Side-chain substitutions in a nanobody against a Mesorhizobium DUF302 protein

The target was a DUF302 domain-containing protein from an unclassified Mesorhizobium.

Target sequence: MRDASDVSNGTAGVATWAGSHNGERAQVRTIVDTLATRKLPARWLSVSITEPVAVPGVFDMMMRPGSPTTFSNFDHLEHTLPKTAAFPDEAVLRTNRKGVVFPQEVIAAHAGIFAEGHAKELLITPKGVRIVWLLAQADRARYGVFRQAAFGDARLDPALIEKLLGAASSVRDAINQCERQAA

Starting nanobody, numbered sequentially rather than by an antibody scheme: QVQLQESGGGLVQAGGSLRLSCAASGSIFSSSNVGWYRQAPGKEREFVAGINSRGNTNYADSVKGRFTISRDNAKNTVYLQMNSLKPEDTAVYYCAVDPYYIDDTPLTDEGDVDYWGQGTQVTVSS

All structures, and all judgments of whether a substitution helped, hurt or left binding alone, came from computation rather than measurement.

The first mutant, Ser53Val/Arg54Tyr/Tyr100Phe, was predicted to be harmless but no improvement, so the starting nanobody remained the parent sequence. The binder shifted on the target. Positions 53 and 54 lost their hydrogen bonds to target Asn73, while Tyr54 found target Arg29 and Phe100 settled against target Val58, Asn73 and Leu77. The new contacts may have offset the lost ones.

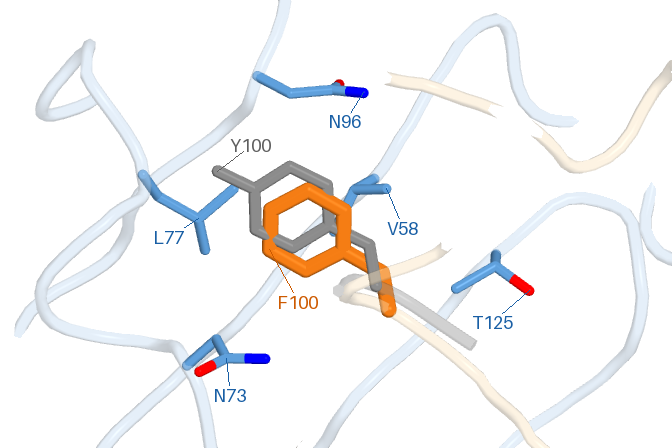
Tyr100Phe, with the old binder overlaid on the new pose, the old side chain gray, the new one orange, and target residues including Val58, Asn73 and Leu77 blue. The close-ups each come from a single predicted structure, whose polar contacts are dashed; the description keeps to bonds found in a majority of the models.

Ser30Gly/Ser53Gly/Asp112Gly was predicted to weaken binding. Binder Ser30 had hydrogen-bonded to target Glu78 and the His76 backbone, and binder Ser53 to target Asn73. Glycine has no hydroxyl to offer, and both positions now only grazed the surface. Gly112 kept its bond to target Lys127, which was made through the binder's backbone.

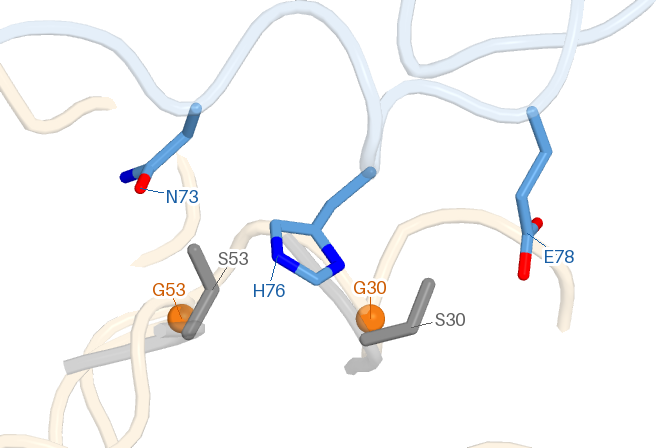
Ser53Gly and Ser30Gly beside target Asn73, His76 and Glu78.

With Asp103Asn/Asp104Asn, predicted affinity rose, and this mutant became the parent sequence. Position 103 gave up a salt bridge to target Arg29 and a hydrogen bond to target Gln27. In exchange, Asn104 rested on target Phe71, and the backbone of binder Tyr101 bonded to target Thr125. The neutral amides may have let the loop sit better, although neither was tested alone.

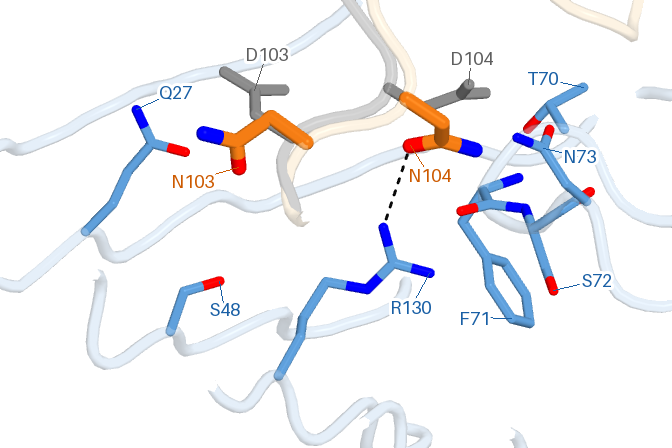
Asp103Asn and Asp104Asn near target Gln27, Phe71 and Arg130.

Ser53Thr/Ile102Asn underperformed badly in silico. The mutant could not be placed reliably on the target, so its contacts were unknown. In the parent, Ile102 lay against target Lys127, Gly128 and Val129, where a polar amide was plausibly a poor replacement for a hydrocarbon.

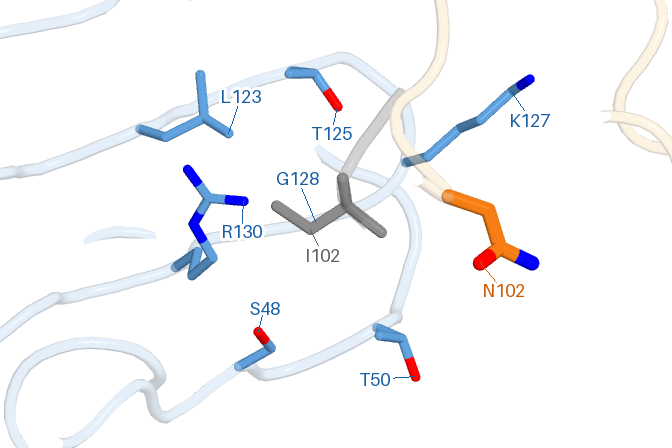
Ile102Asn overlaid on the parent's pose, near target Leu123, Gly128 and Arg130.

Predicted affinity fell sharply for Ser53Gln/Arg54Val/Ile102Trp. Trp102 touched more of the target than isoleucine had, reaching Ser48 and Thr50. However, binder Tyr100 lost its backbone bond to target Thr125, and position 53 its bond to target Asn73. The bulky indole may have displaced its neighbours, showing how more contact can accompany a poorer fit.

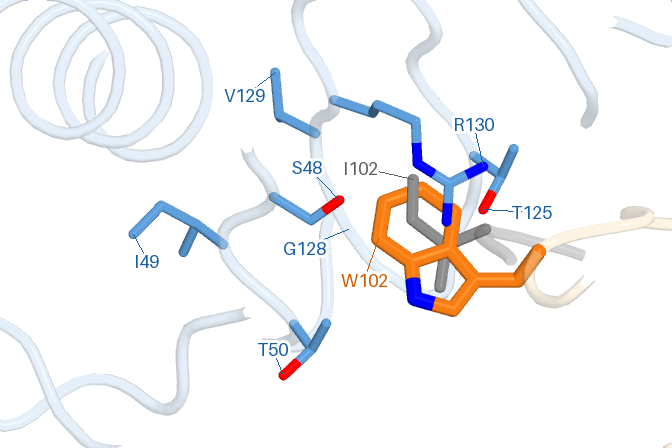
Ile102Trp among target Ser48, Thr50, Thr125 and Arg130.

Pro99Ala/Tyr100Leu/Tyr101Arg was predicted to be very harmful, and no trustworthy complex emerged. The original residues had made backbone hydrogen bonds to target Asn96 and Thr125, with the tyrosines covering target Gly57, Pro126, Leu123 and nearby residues. Removing the rigid proline and both aromatic rings could have loosened this part of the binder's CDR3 loop.

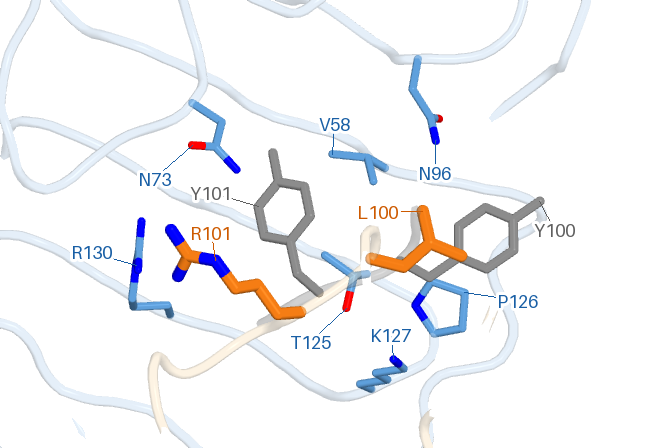
Tyr100Leu and Tyr101Arg with target Asn73, Thr125 and Pro126.

Ile102Lys/Asn103Gln/Asn104Tyr was predicted to weaken binding greatly. With no dependable structure, only the old contacts offered clues. Lysine would have brought a charge to the place where Ile102 met target Gly128 and Val129, close to the target's positive Lys127 and Arg130. The larger Tyr104 might also have crowded target Phe71.

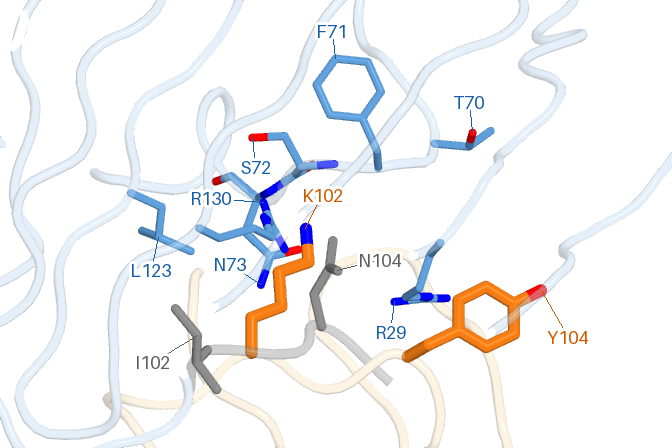
Ile102Lys and Asn104Tyr overlaid on the parent's pose, near target Phe71, Leu123 and Arg130.

A large drop in predicted affinity followed Ser27Pro/Ser30Leu/Ile102Asp, and the binder's placement was uncertain. Binder Ser27 had been peripheral, whereas Ile102 had fitted closely against the target. Stripping water from a carboxylate is costly, which made Asp102 a likely culprit, though the other substitutions could have contributed.

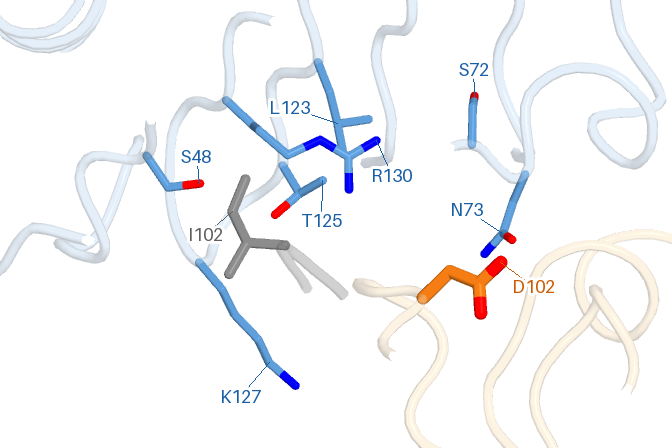
Ile102Asp overlaid on the parent's pose, near target Leu123, Thr125 and Arg130.

Ser30Ile/Ser53Arg underperformed the parent sequence in silico. Ile30 leaned on target Glu78 without hydrogen bonding, and Arg53 bonded to target His76 instead of Asn73. Binder Ser31 also came away from target His76, and binder Tyr101 from target Leu123, suggesting that these replacements disturbed the surrounding fit.

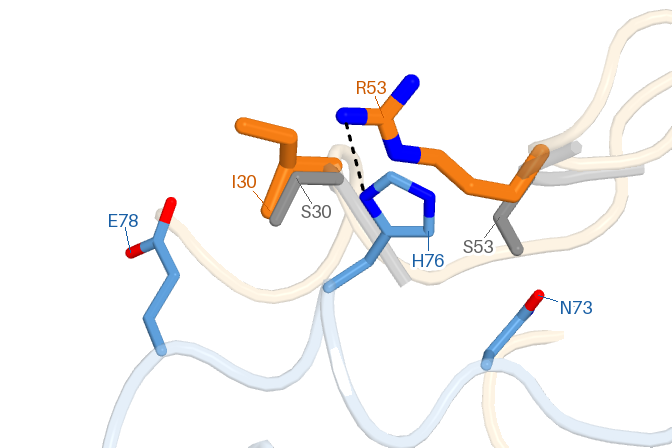
Ser53Arg and Ser30Ile beside target Asn73, His76 and Glu78.

Ile28Gln/Arg54Lys/Tyr101Arg was predicted to be severely harmful, with no clear binding arrangement. Binder Arg54 had only brushed the target, and lysine preserved its charge. Suspicion therefore fell more on Arg101, which put a charge where tyrosine had met target Asn73 and Leu123, although replacing Ile28 next to target Asn96 may have mattered too.

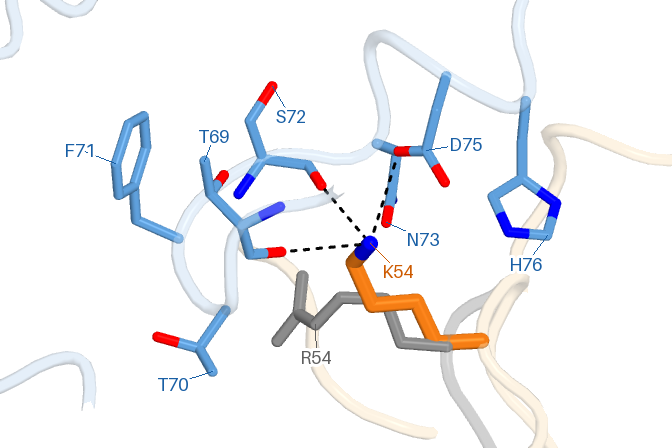
Arg54Lys near target Thr69, Thr70, Ser72 and Asn73.

For Tyr100Gln/Tyr101Met, predicted affinity fell steeply. No reliable complex was obtained. Flexible chains had replaced both rings, and glutamine may have been unable to reproduce the broad contact of binder Tyr100 with target Gly57, Pro126 and Lys127.

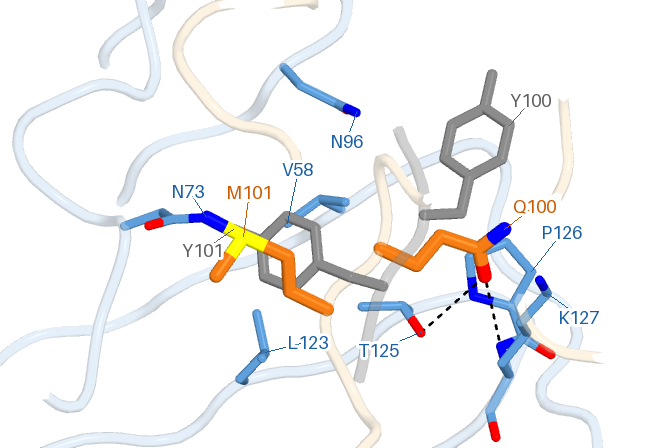
Tyr100Gln and Tyr101Met with target Leu123, Thr125, Pro126 and Lys127.

Ser30Arg/Tyr101Pro/Asp114Asn was predicted to strengthen binding and became the parent sequence. Arg30 lay against target His76 without serine's hydrogen bonds, Pro101 made only glancing contact, and Asn114 held target Lys127 by a hydrogen bond in place of a salt bridge. These contacts did not explain the gain. Proline may have steadied the loop in a useful shape, but its effect was not isolated.

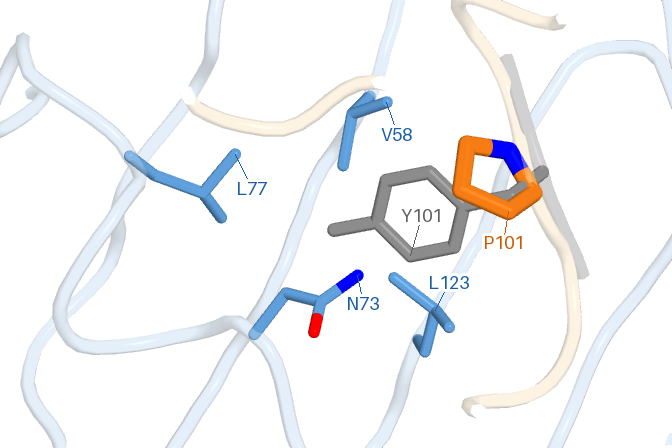
Tyr101Pro near target Val58, Asn73, Leu77 and Leu123.

Tyr100Arg/Pro101Arg/Asn104Leu greatly underperformed the new parent in silico. Its position on the target could not be established. The arginines would have added positive charge near target Lys127 while removing the packing of binder Tyr100, and leucine could not supply the hydrogen bond that Asn104 now made to the backbone of target Thr70.

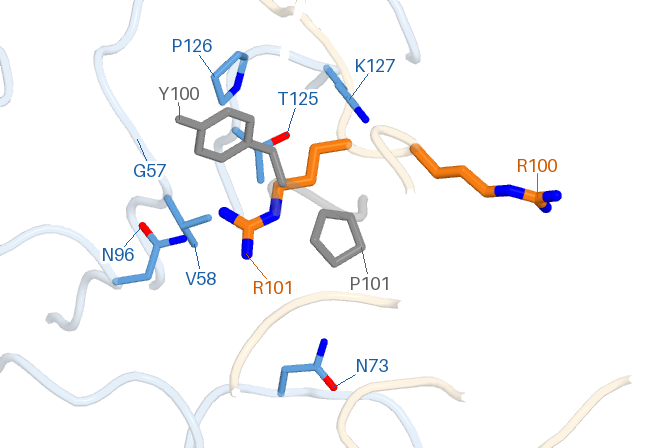
Tyr100Arg and Pro101Arg overlaid on the parent's pose, near target Gly57, Thr125 and Lys127.

Ser53Gly/Tyr100Trp/Pro101Leu was predicted to weaken binding drastically. The binder moved, with Trp100 lying on target Val58, Asn73, His76 and Leu77 rather than Gly57 and Pro126. New backbone bonds formed along CDR3, but Gly53 had no lasting contact and binder Arg54 let go of target Thr69 and Ser72. Tryptophan may have been too large for the tyrosine's site.

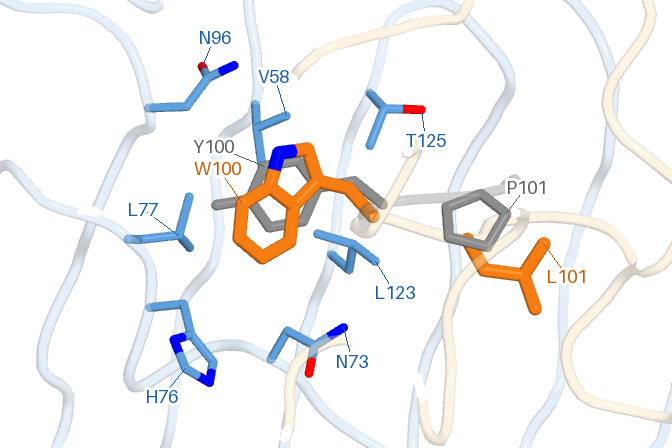
Tyr100Trp and Pro101Leu, with the old binder overlaid on the new pose, near target Val58, His76 and Leu77.

Arg30Ser/Ser53Thr/Asn103Arg was predicted to be harmful. Ser30 regained its hydrogen bond to target Glu78, and Thr53 kept the one to target Asn73. Arg103, however, came close to target Arg25, making charge repulsion a reasonable explanation. Binder Arg54 also lost its bond to the backbone of target Ser72.

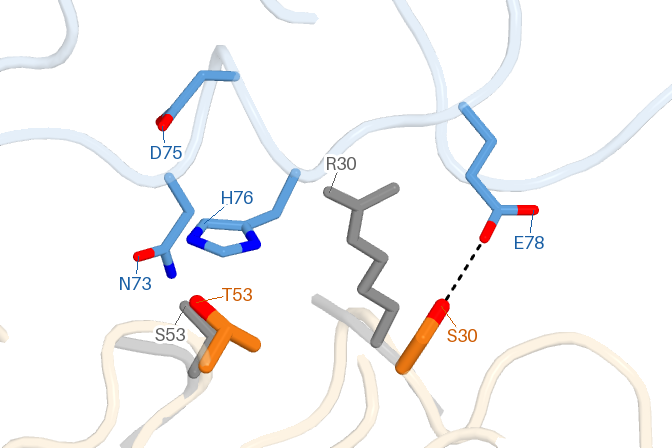
Ser53Thr and Arg30Ser beside target Asn73, His76 and Glu78.

Ile28Ser/Asn33Leu/Asn103Tyr outperformed the parent sequence in silico and replaced it. Where asparagine had scarcely reached the surface, Tyr103 spread across target Gln27, Arg29, Ser48 and Arg130 and hydrogen-bonded to that serine. An uncharged ring suits the flat faces of arginines, and its hydroxyl can serve a polar neighbour. Ser28 stayed on target Asn96 and Leu33 made no persistent contact, so tyrosine was the likeliest contributor, though it was not tested alone.

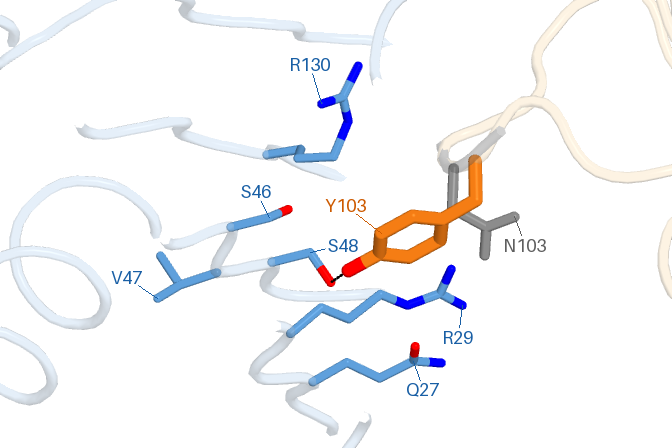
Asn103Tyr among target Gln27, Arg29, Ser48 and Arg130.

Predicted affinity fell with Ser28Thr/Arg54Leu/Tyr100Ile. Thr28 still touched target Asn96, and Ile100 retained the backbone bond to target Thr125 while trading target Gly57 for Val58. Leu54 rested on target His76, giving up arginine's bonds to the backbone of target Thr69 and Ser72. Either that loss or the missing ring at position 100 could have been responsible.

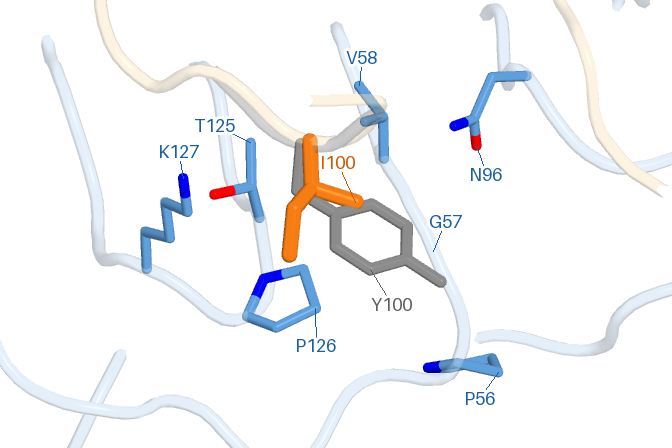
Tyr100Ile near target Gly57, Val58, Thr125 and Pro126.

Ser53Thr/Pro101Tyr/Asn104Asp left predicted affinity about level, and the parent sequence was kept. Each new residue hydrogen-bonded to target Asn73, but binder Ser31 and Pro99 lost their backbone bonds to target Asn73 and Asn96, respectively. Gains and losses apparently balanced. The tolerance of Thr53 here also pointed to Asn102 as the problem in Ser53Thr/Ile102Asn.

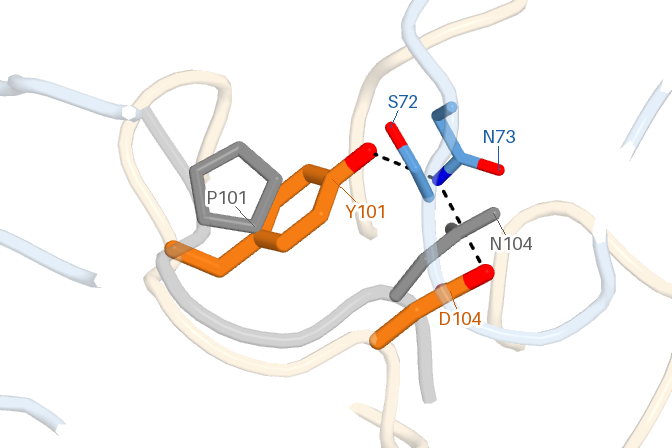
Pro101Tyr and Asn104Asp beside target Ser72 and Asn73.

The best design overall carried Ile28Ser/Ser30Arg/Asn33Leu/Tyr101Pro/Asp103Tyr/Asp104Asn/Asp114Asn relative to the start. It was predicted to bind far more strongly than the starting nanobody, with a confidently modelled interface.

Final sequence: QVQLQESGGGLVQAGGSLRLSCAASGSSFRSSLVGWYRQAPGKEREFVAGINSRGNTNYADSVKGRFTISRDNAKNTVYLQMNSLKPEDTAVYYCAVDPYPIYNTPLTDEGDVNYWGQGTQVTVSS

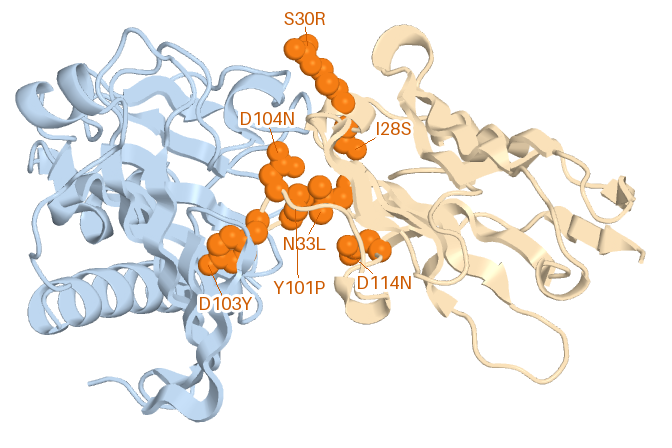
The whole final complex, with the target pale blue, the binder pale orange, and side chains that differ from the start as orange spheres.

Against this target, the predictions favored an interface centred on CDR3, with the backbones of binder Pro99, Tyr100 and Ile102 bonded to target Asn96, Thr125 and Arg130. They favored tyrosine at 100, where only phenylalanine appeared in a harmless replacement, and a medium-sized hydrophobic residue at 102. At 103 they preferred a neutral aromatic able to bond to target Ser48. Position 101 accepted proline or tyrosine, and 104 asparagine or aspartate.

Around this core, the favored design had a small hydroxyl residue at 53 for target Asn73, Arg54 for the target backbone at Thr69 and Ser72, and Arg30 and Ser31 against target His76. Binder Asp98, Asn114 and the backbone of Asp112 engaged target Lys127.

The predictions disfavored polar, charged or very bulky residues at 102, non-aromatic residues or tryptophan at 100, and arginine at 101 or 103. Because every mutant combined substitutions, these preferences for individual positions remained inferences.